# Side-chain changes in a nanobody against type-4 uracil-DNA glycosylase

The target was a bacterial type-4 uracil-DNA glycosylase.

Target sequence: MLDAKVYSEFKTALAESNCTNCALSSSRRHIVVDRGSVDAKVLMIGEAPGENEDIQAKAFVGRAGQLLDEMMRGLGFDTNRESLIANVVKCRPPENRSPKQEEVDACLPFLKKQIALLKPKVILLLGAVALKHVIKDRGQFSMEKEVGQFFEHPDFPDVKFMVLYHPAFILRDPRKKPVMEEHLKRFKDYWDKNRSF

Starting nanobody, numbered sequentially along the chain: EVQLVESGGGLVQPGGSLRLSCAASGFDFDGFRMSWVRQAPGKGLEWVATIDVDEGFTDYVDSVKGRFTISRDNAKKSLYLQMNSLRAEDTAVYYCAKYDLDGGGFDSRGQGTLVTVSS

The predicted pose of the binder on its target:
Amino acid sequence: MLDAKVYSEFKTALAESNCTNCALSSSRRHIVVDRGSVDAKVLMIGEAPGENEDIQAKAFVGRAGQLLDEMMRGLGFDTNRESLIANVVKCRPPENRSPKQEEVDACLPFLKKQIALLKPKVILLLGAVALKHVIKDRGQFSMEKEVGQFFEHPDFPDVKFMVLYHPAFILRDPRKKPVMEEHLKRFKDYWDKNRSF
Amino acid sequence: EVQLVESGGGLVQPGGSLRLSCAASGFDFDGFRMSWVRQAPGKGLEWVATIDVDEGFTDYVDSVKGRFTISRDNAKKSLYLQMNSLRAEDTAVYYCAKYDLDGGGFDSRGQGTLVTVSS
């Protein structure tokens, strides 16, 4: 898996591996590697598969994923053709709890391999868990101050990051939807101007 | 079975303070985001504050920022809301809610605790 040189080989090997690197192997139905286009240069990173993702073996296909797709489609961005979507962990936690640190640590090498093979130009971090585990040296932070701002990190040269609210939070507090739409528009404007990279 | 028991409500004068508590049982409290929601008389539910699985991430509705503080104690399986500089518009029944990524949130809440802010 980690020695794969091509993303499709990595994806097939992981999906068929029956991975047992963490305790989530005992409760998952499927390993959920991603959704979208392997040729895309926009990568979205969420937290963990939910029930619908676990059943369908595809990232972000539940209600949160459908809301994300709807908001992006309203901006003229097709998440299936113009991005790849993955989670920090590839297996559904029991009862949809947040993944534990040891589960993330065991699964994180797969996410790092995805980034290395995809070579994205933009990474959208969906929620605080994605930010925390992808950008480990950030220390304490406030989502209110972090969301919607582009930043760079020396561990990921040539990548622009943006932190967004996770779409599941928008389902629970729809008053935040205009804020997330503004941030997504900021991403889309940047991407339209720069996607010739 | 998920159980959430709110307490600490009462009658308080404007400008006063209250501390709400929520005792949780029947689920892995440490693994879930928790929220406070409230319902004013004759109104729908309003989200007030959310805390992540640790105290590193909190978020508040604009009307309570700087006045309310959400916190949790995972060892005690407890959620808290410190409410300072209370106003009449904070009068509501306050509920503790379990939040998950499948859109759960308000589906798991207790019976609530009444906060009345009145002269």

All structures and outcomes described here were computed, and none was checked by experiment.

## 1. F32→Y + D100→E

F32→Y + D100→E left predicted binding essentially unchanged. In CDR1, F32 had rested against target E95 and R97; tyrosine kept R97 and hydrogen-bonded to the E95 backbone. In CDR3, position 100 traded contact with target N96 for a backbone hydrogen bond to target R172. Gains and losses may have cancelled, and the starting design remained the incumbent.

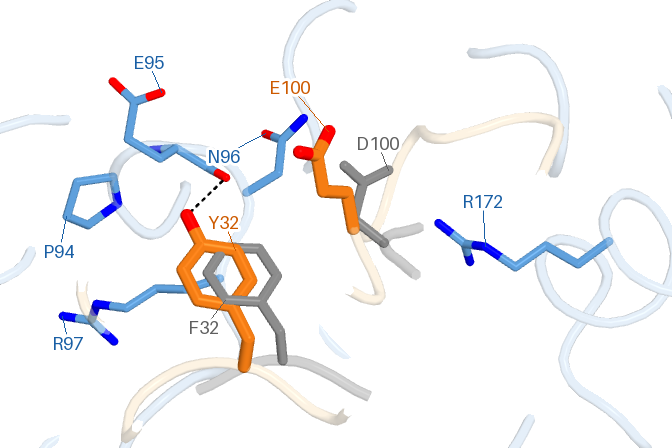
F32→Y + D100→E near target E95, N96, R97 and R172, with old side chains gray, new ones orange and target residues blue. Here and below, any dashes link polar atoms that lie close in one sampled model; the discussion ignores those that don't recur across predictions.

## 2. Y99→F

Y99→F was predicted to strengthen binding. This CDR3 tyrosine had lain against target R172, and phenylalanine reached target F169 as well. Without its hydroxyl, the ring probably suited that nonpolar neighbor better. The mutant became the incumbent.

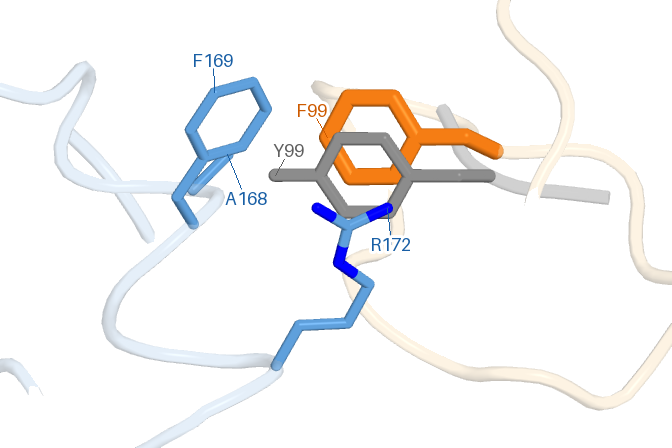
Y99→F beside target A168, F169 and R172.

## 3. R33→Y + G103→K

With R33→Y + G103→K, the modelled interaction got much stronger, and both were kept. In CDR1, arginine had formed a salt bridge with target E47 and a hydrogen bond to S98. Tyrosine hydrogen-bonded to E47 while laying its ring against target V129 and F169, plausibly serving polar and nonpolar neighbors at once.

In CDR3, position 103 went from grazing target R63 to making a backbone hydrogen bond with it. Binder D59 and G104 also gained bonds to target R172, although binder D28 lost its bridge to target R97. Neither substitution could be credited alone.

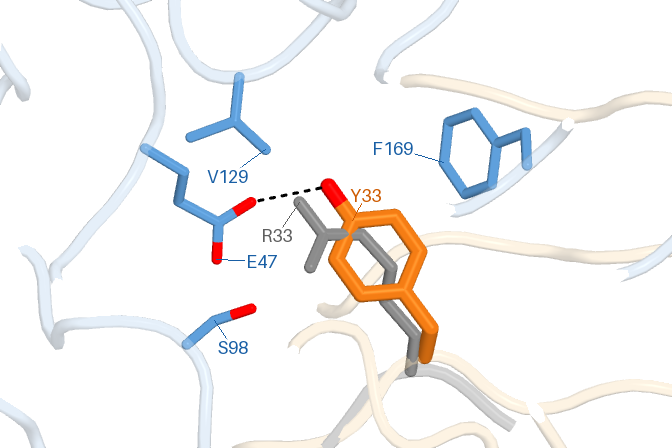
R33→Y among target E47, S98, V129 and F169.

## 4. D28→Q + F99→Y + L101→K

D28→Q + F99→Y + L101→K was expected to reduce affinity sharply and was dropped. In CDR3, L101 had nestled among target E47, H166, A168 and F169; lysine instead met target N96 and the A48 backbone. Binder Y99 hydrogen-bonded to the target A168 backbone but lost F169, and neutral Q28 in CDR1 gave up a salt bridge to target K100. Lost nonpolar packing was a likely contributor.

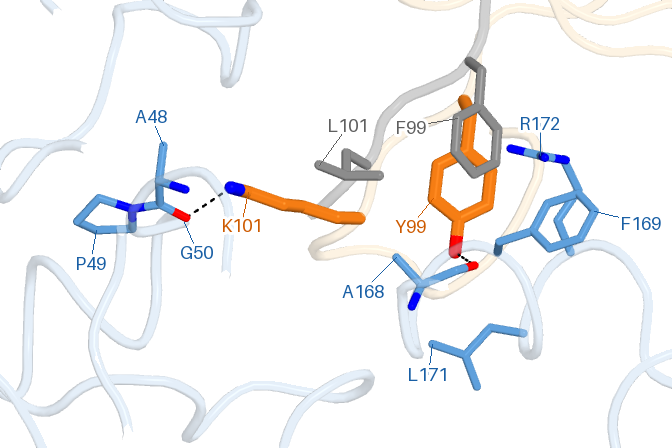
L101→K + F99→Y near target A48, A168, F169 and R172.

## 5. D52→N

D52→N made no appreciable difference to predicted affinity, so the incumbent stood. The CDR2 aspartate had paired with target K132, whereas asparagine found no lasting partner. That salt bridge appeared dispensable, perhaps because binder D54 could pair with the same lysine.

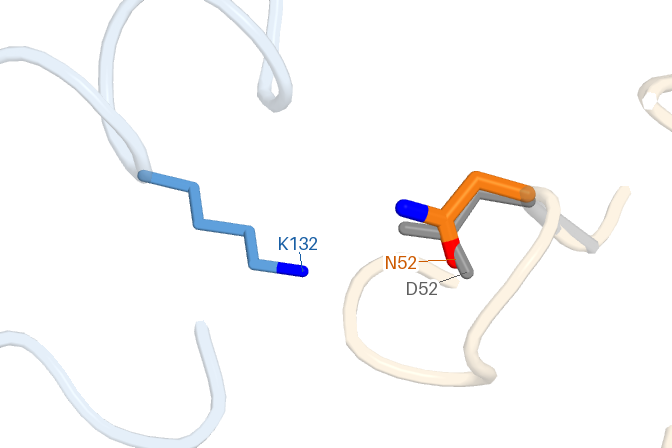
D52→N and target K132.

## 6. G56→Q + L101→V

The modelled interaction got much weaker with G56→Q + L101→V, and neither was kept. Position 56 in CDR2 stayed at the fringe of the interface. Valine at 101 held target A168 but lost E47, H166 and F169, while binder Y33 also lost target E47 and F169. The shorter side chain may have underfilled the space leucine had occupied.

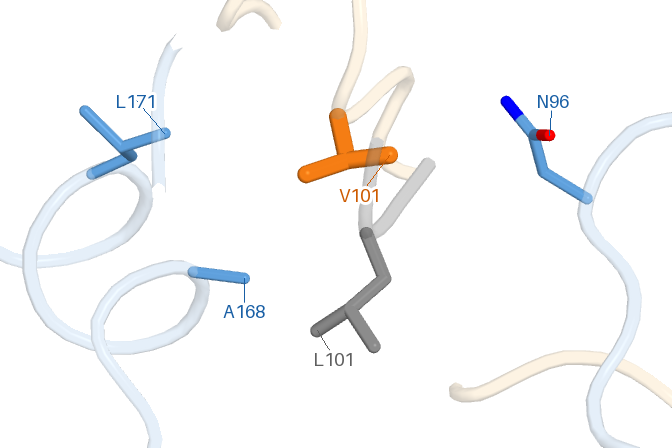
L101→V near target N96, A168 and L171, with the old binder laid onto the new pose.

## 7. D28→E + D100→N

D28→E + D100→N was expected to enhance affinity and became the incumbent. Aspartate 28 had bridged to target K100; glutamate, a methylene longer, reached both R97 and K100. Asparagine 100 lost a hydrogen bond to target N96 and only skimmed it. The added reach offered a plausible explanation, though removing the charge at 100 could also have helped.

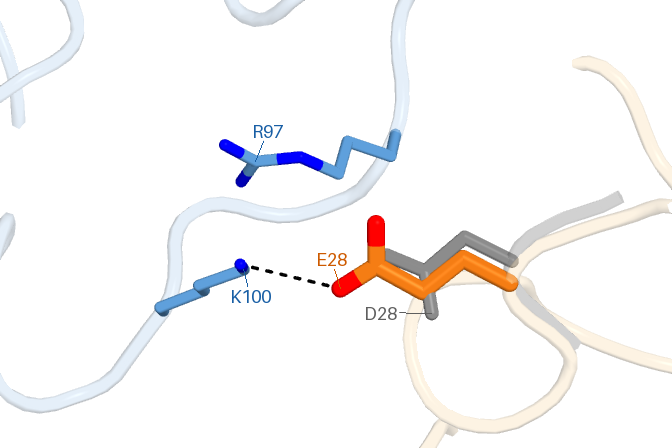
D28→E with target R97 and K100.

## 8. D52→N

On the new incumbent, D52→N again left predicted binding about level and was not adopted. Here the aspartate had only brushed target K132, so there was apparently little to lose when asparagine made no consistent contact.

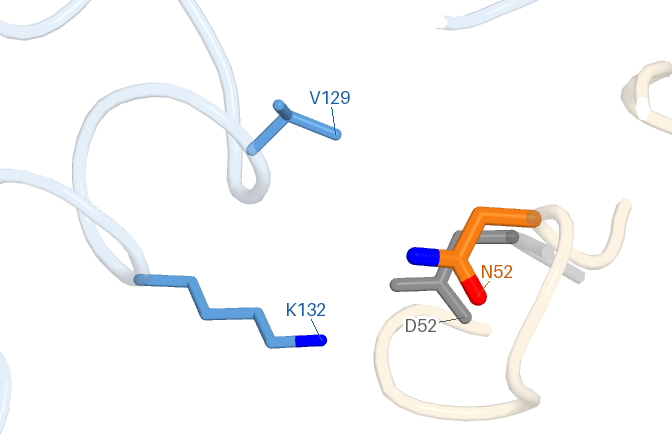
D52→N near target V129 and K132.

## 9. F57→L + T58→W + G104→F

F57→L + T58→W + G104→F was predicted to weaken binding greatly and was discarded. In CDR2, F57 had covered target A128, M143 and F169, while T58 had no regular partner. In CDR3, G104 had bonded backbone to backbone with target R172. The mutant could not be placed reliably, so lost aromatic packing and crowding by the new rings remained guesses.

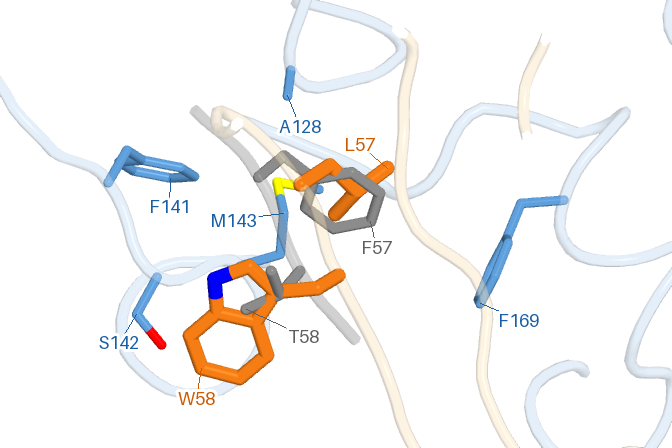
F57→L + T58→W near target A128, F141, M143 and F169.

## 10. F99→L + D102→H + F106→D

Expected affinity fell steeply with F99→L + D102→H + F106→D, leaving the incumbent in place. Both CDR3 phenylalanines had leaned on target R172, and binder D102 had hydrogen-bonded to target N96 and the E51 backbone. With no trustworthy model of the new complex, contacts could not show which substitution mattered.

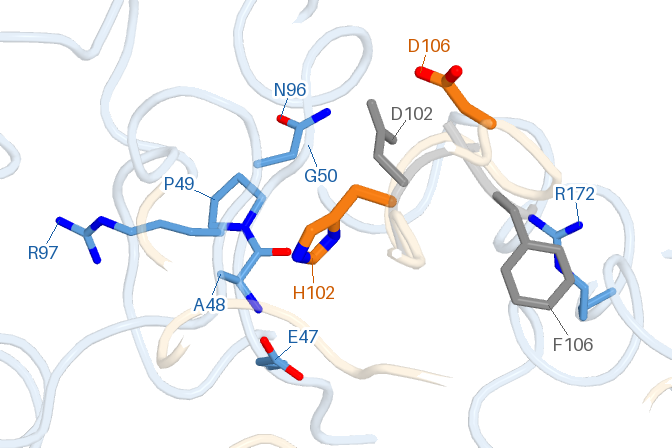
D102→H + F106→D with target E47, G50, N96 and R172.

## 11. F99→W + D102→E

F99→W + D102→E made the modelled interaction far weaker and was rejected. Both substitutions preserved chemical class but added size, at sites facing target A168, F169 and R172 (position 99) and target G50, E51 and N96 (position 102). One or both may have lacked room, but the mutant's placement was too uncertain to tell.

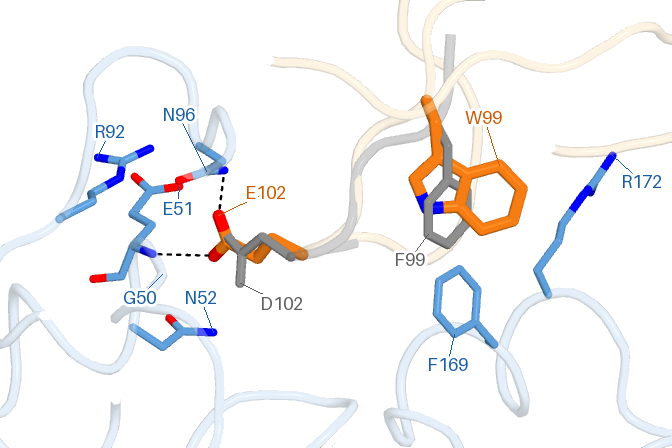
D102→E + F99→W near target G50, E51, N96, F169 and R172.

## 12. G31→Y + Y33→F

G31→Y + Y33→F was expected to reduce affinity and was not kept. In CDR1, tyrosine 31 retained glycine's backbone bond to target S98 and added packing against R97 and K100. Phenylalanine 33 touched target V129 and F169 but lacked the hydroxyl to bond with E47. Binder framework residues E46 and W47 also lost their bonds to target R175. These losses seemingly outweighed the new packing.

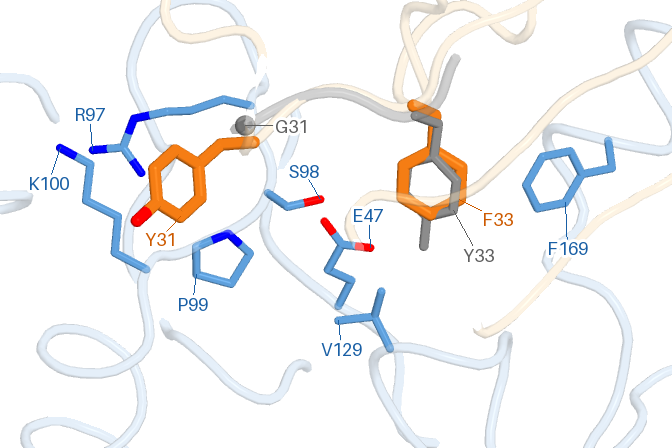
Y33→F + G31→Y among target E47, R97, K100, V129 and F169.

## 13. G31→T + D59→W

Binding was predicted to weaken with G31→T + D59→W, so the incumbent held. Threonine 31 added the same contacts as tyrosine had. In CDR2, tryptophan 59 exchanged salt bridges with target R172 and K176 for packing against D173 and K176, probably a poorer match for this basic patch. The framework bonds to target R175 vanished again, so replacing G31 may also have carried a cost.

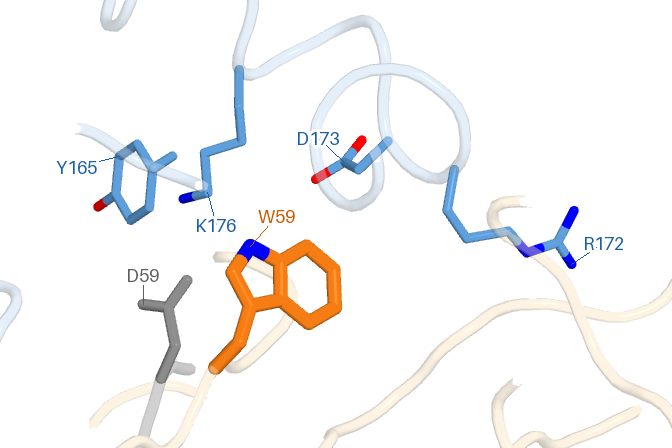
D59→W beside target Y165, R172, D173 and K176.

## 14. E28→D + Y33→R

E28→D + Y33→R, which restored two starting residues, was predicted to weaken binding and was set aside. The shorter acid lost its bridges to target R97 and K100. Arginine recovered its bonds with target E47 and S98 but gave up F169, and binder F57 slipped off target M143. The result supported E28 and Y33 as a pair without separating them.

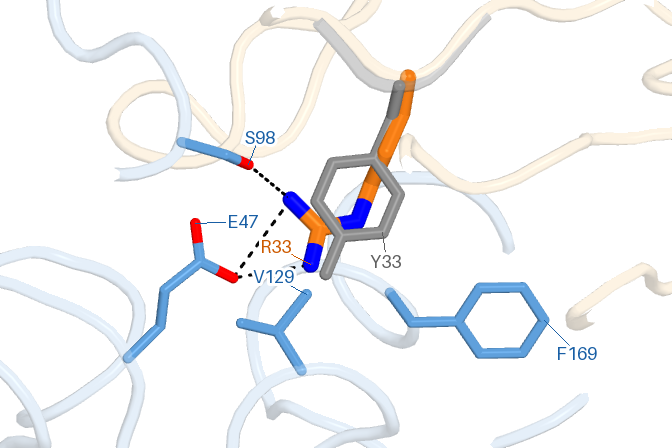
Y33→R with target E47, S98, V129 and F169.

## 15. V53→A + G56→S + F106→D

The modelled interaction got stronger with V53→A + G56→S + F106→D, and all three were kept. In CDR2, glycine 56 had hardly met the target; serine hydrogen-bonded to target K132 and paired backbones with F141. Position 53 still only grazed target S98, and CDR3 position 106 lost its contact with target R172. Serine's bonds were the most visible gain, though it was never tested alone.

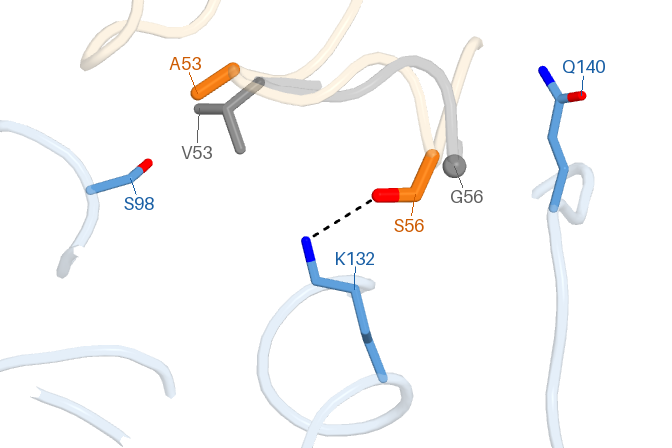
G56→S + V53→A near target S98, K132 and Q140.

## What this target wants from a binder

Mutant 15 was the best design, predicted to bind far more strongly than the start, with a confidently modelled interface. It carried D28→E + R33→Y + V53→A + G56→S + Y99→F + D100→N + G103→K + F106→D.

Final sequence: EVQLVESGGGLVQPGGSLRLSCAASGFEFDGFYMSWVRQAPGKGLEWVATIDADESFTDYVDSVKGRFTISRDNAKKSLYLQMNSLRAEDTAVYYCAKFNLDKGGDDSRGQGTLVTVSS

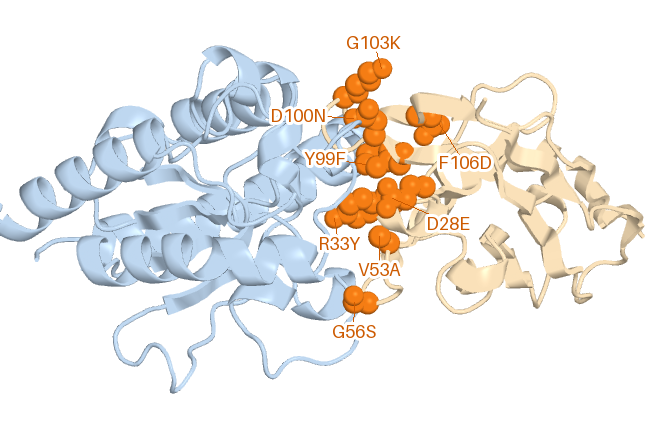
The whole final complex, with the target pale blue, the binder pale orange and side chains that differ from the start as orange spheres.

The predictions favored a closely fitted nonpolar center: binder F99 and L101 against target A168 and F169, with binder Y33 offering a ring to F169 and a hydroxyl to target E47. Nearby, binder F57 covered target A128 and M143.

Around that center they favored acids facing the target's basic residues: binder E28 for R97 and K100, D59 for K176, and E46 for R175. Small binder residues supplied hydrogen bonds, with G31 meeting target S98, S56 meeting K132 and F141, D102 meeting E51 and N96, and G104 meeting R172. The binder's charges at 52 and 100 and its ring at 106 appeared optional.

The predictions disfavored mutants that shortened or charged binder position 101, enlarged 99 and 102, removed the hydroxyl at 33 or the acid at 59, or added bulk at 31, 58 or 104. Those substitutions came in combinations, so each remained a caution rather than an isolated effect.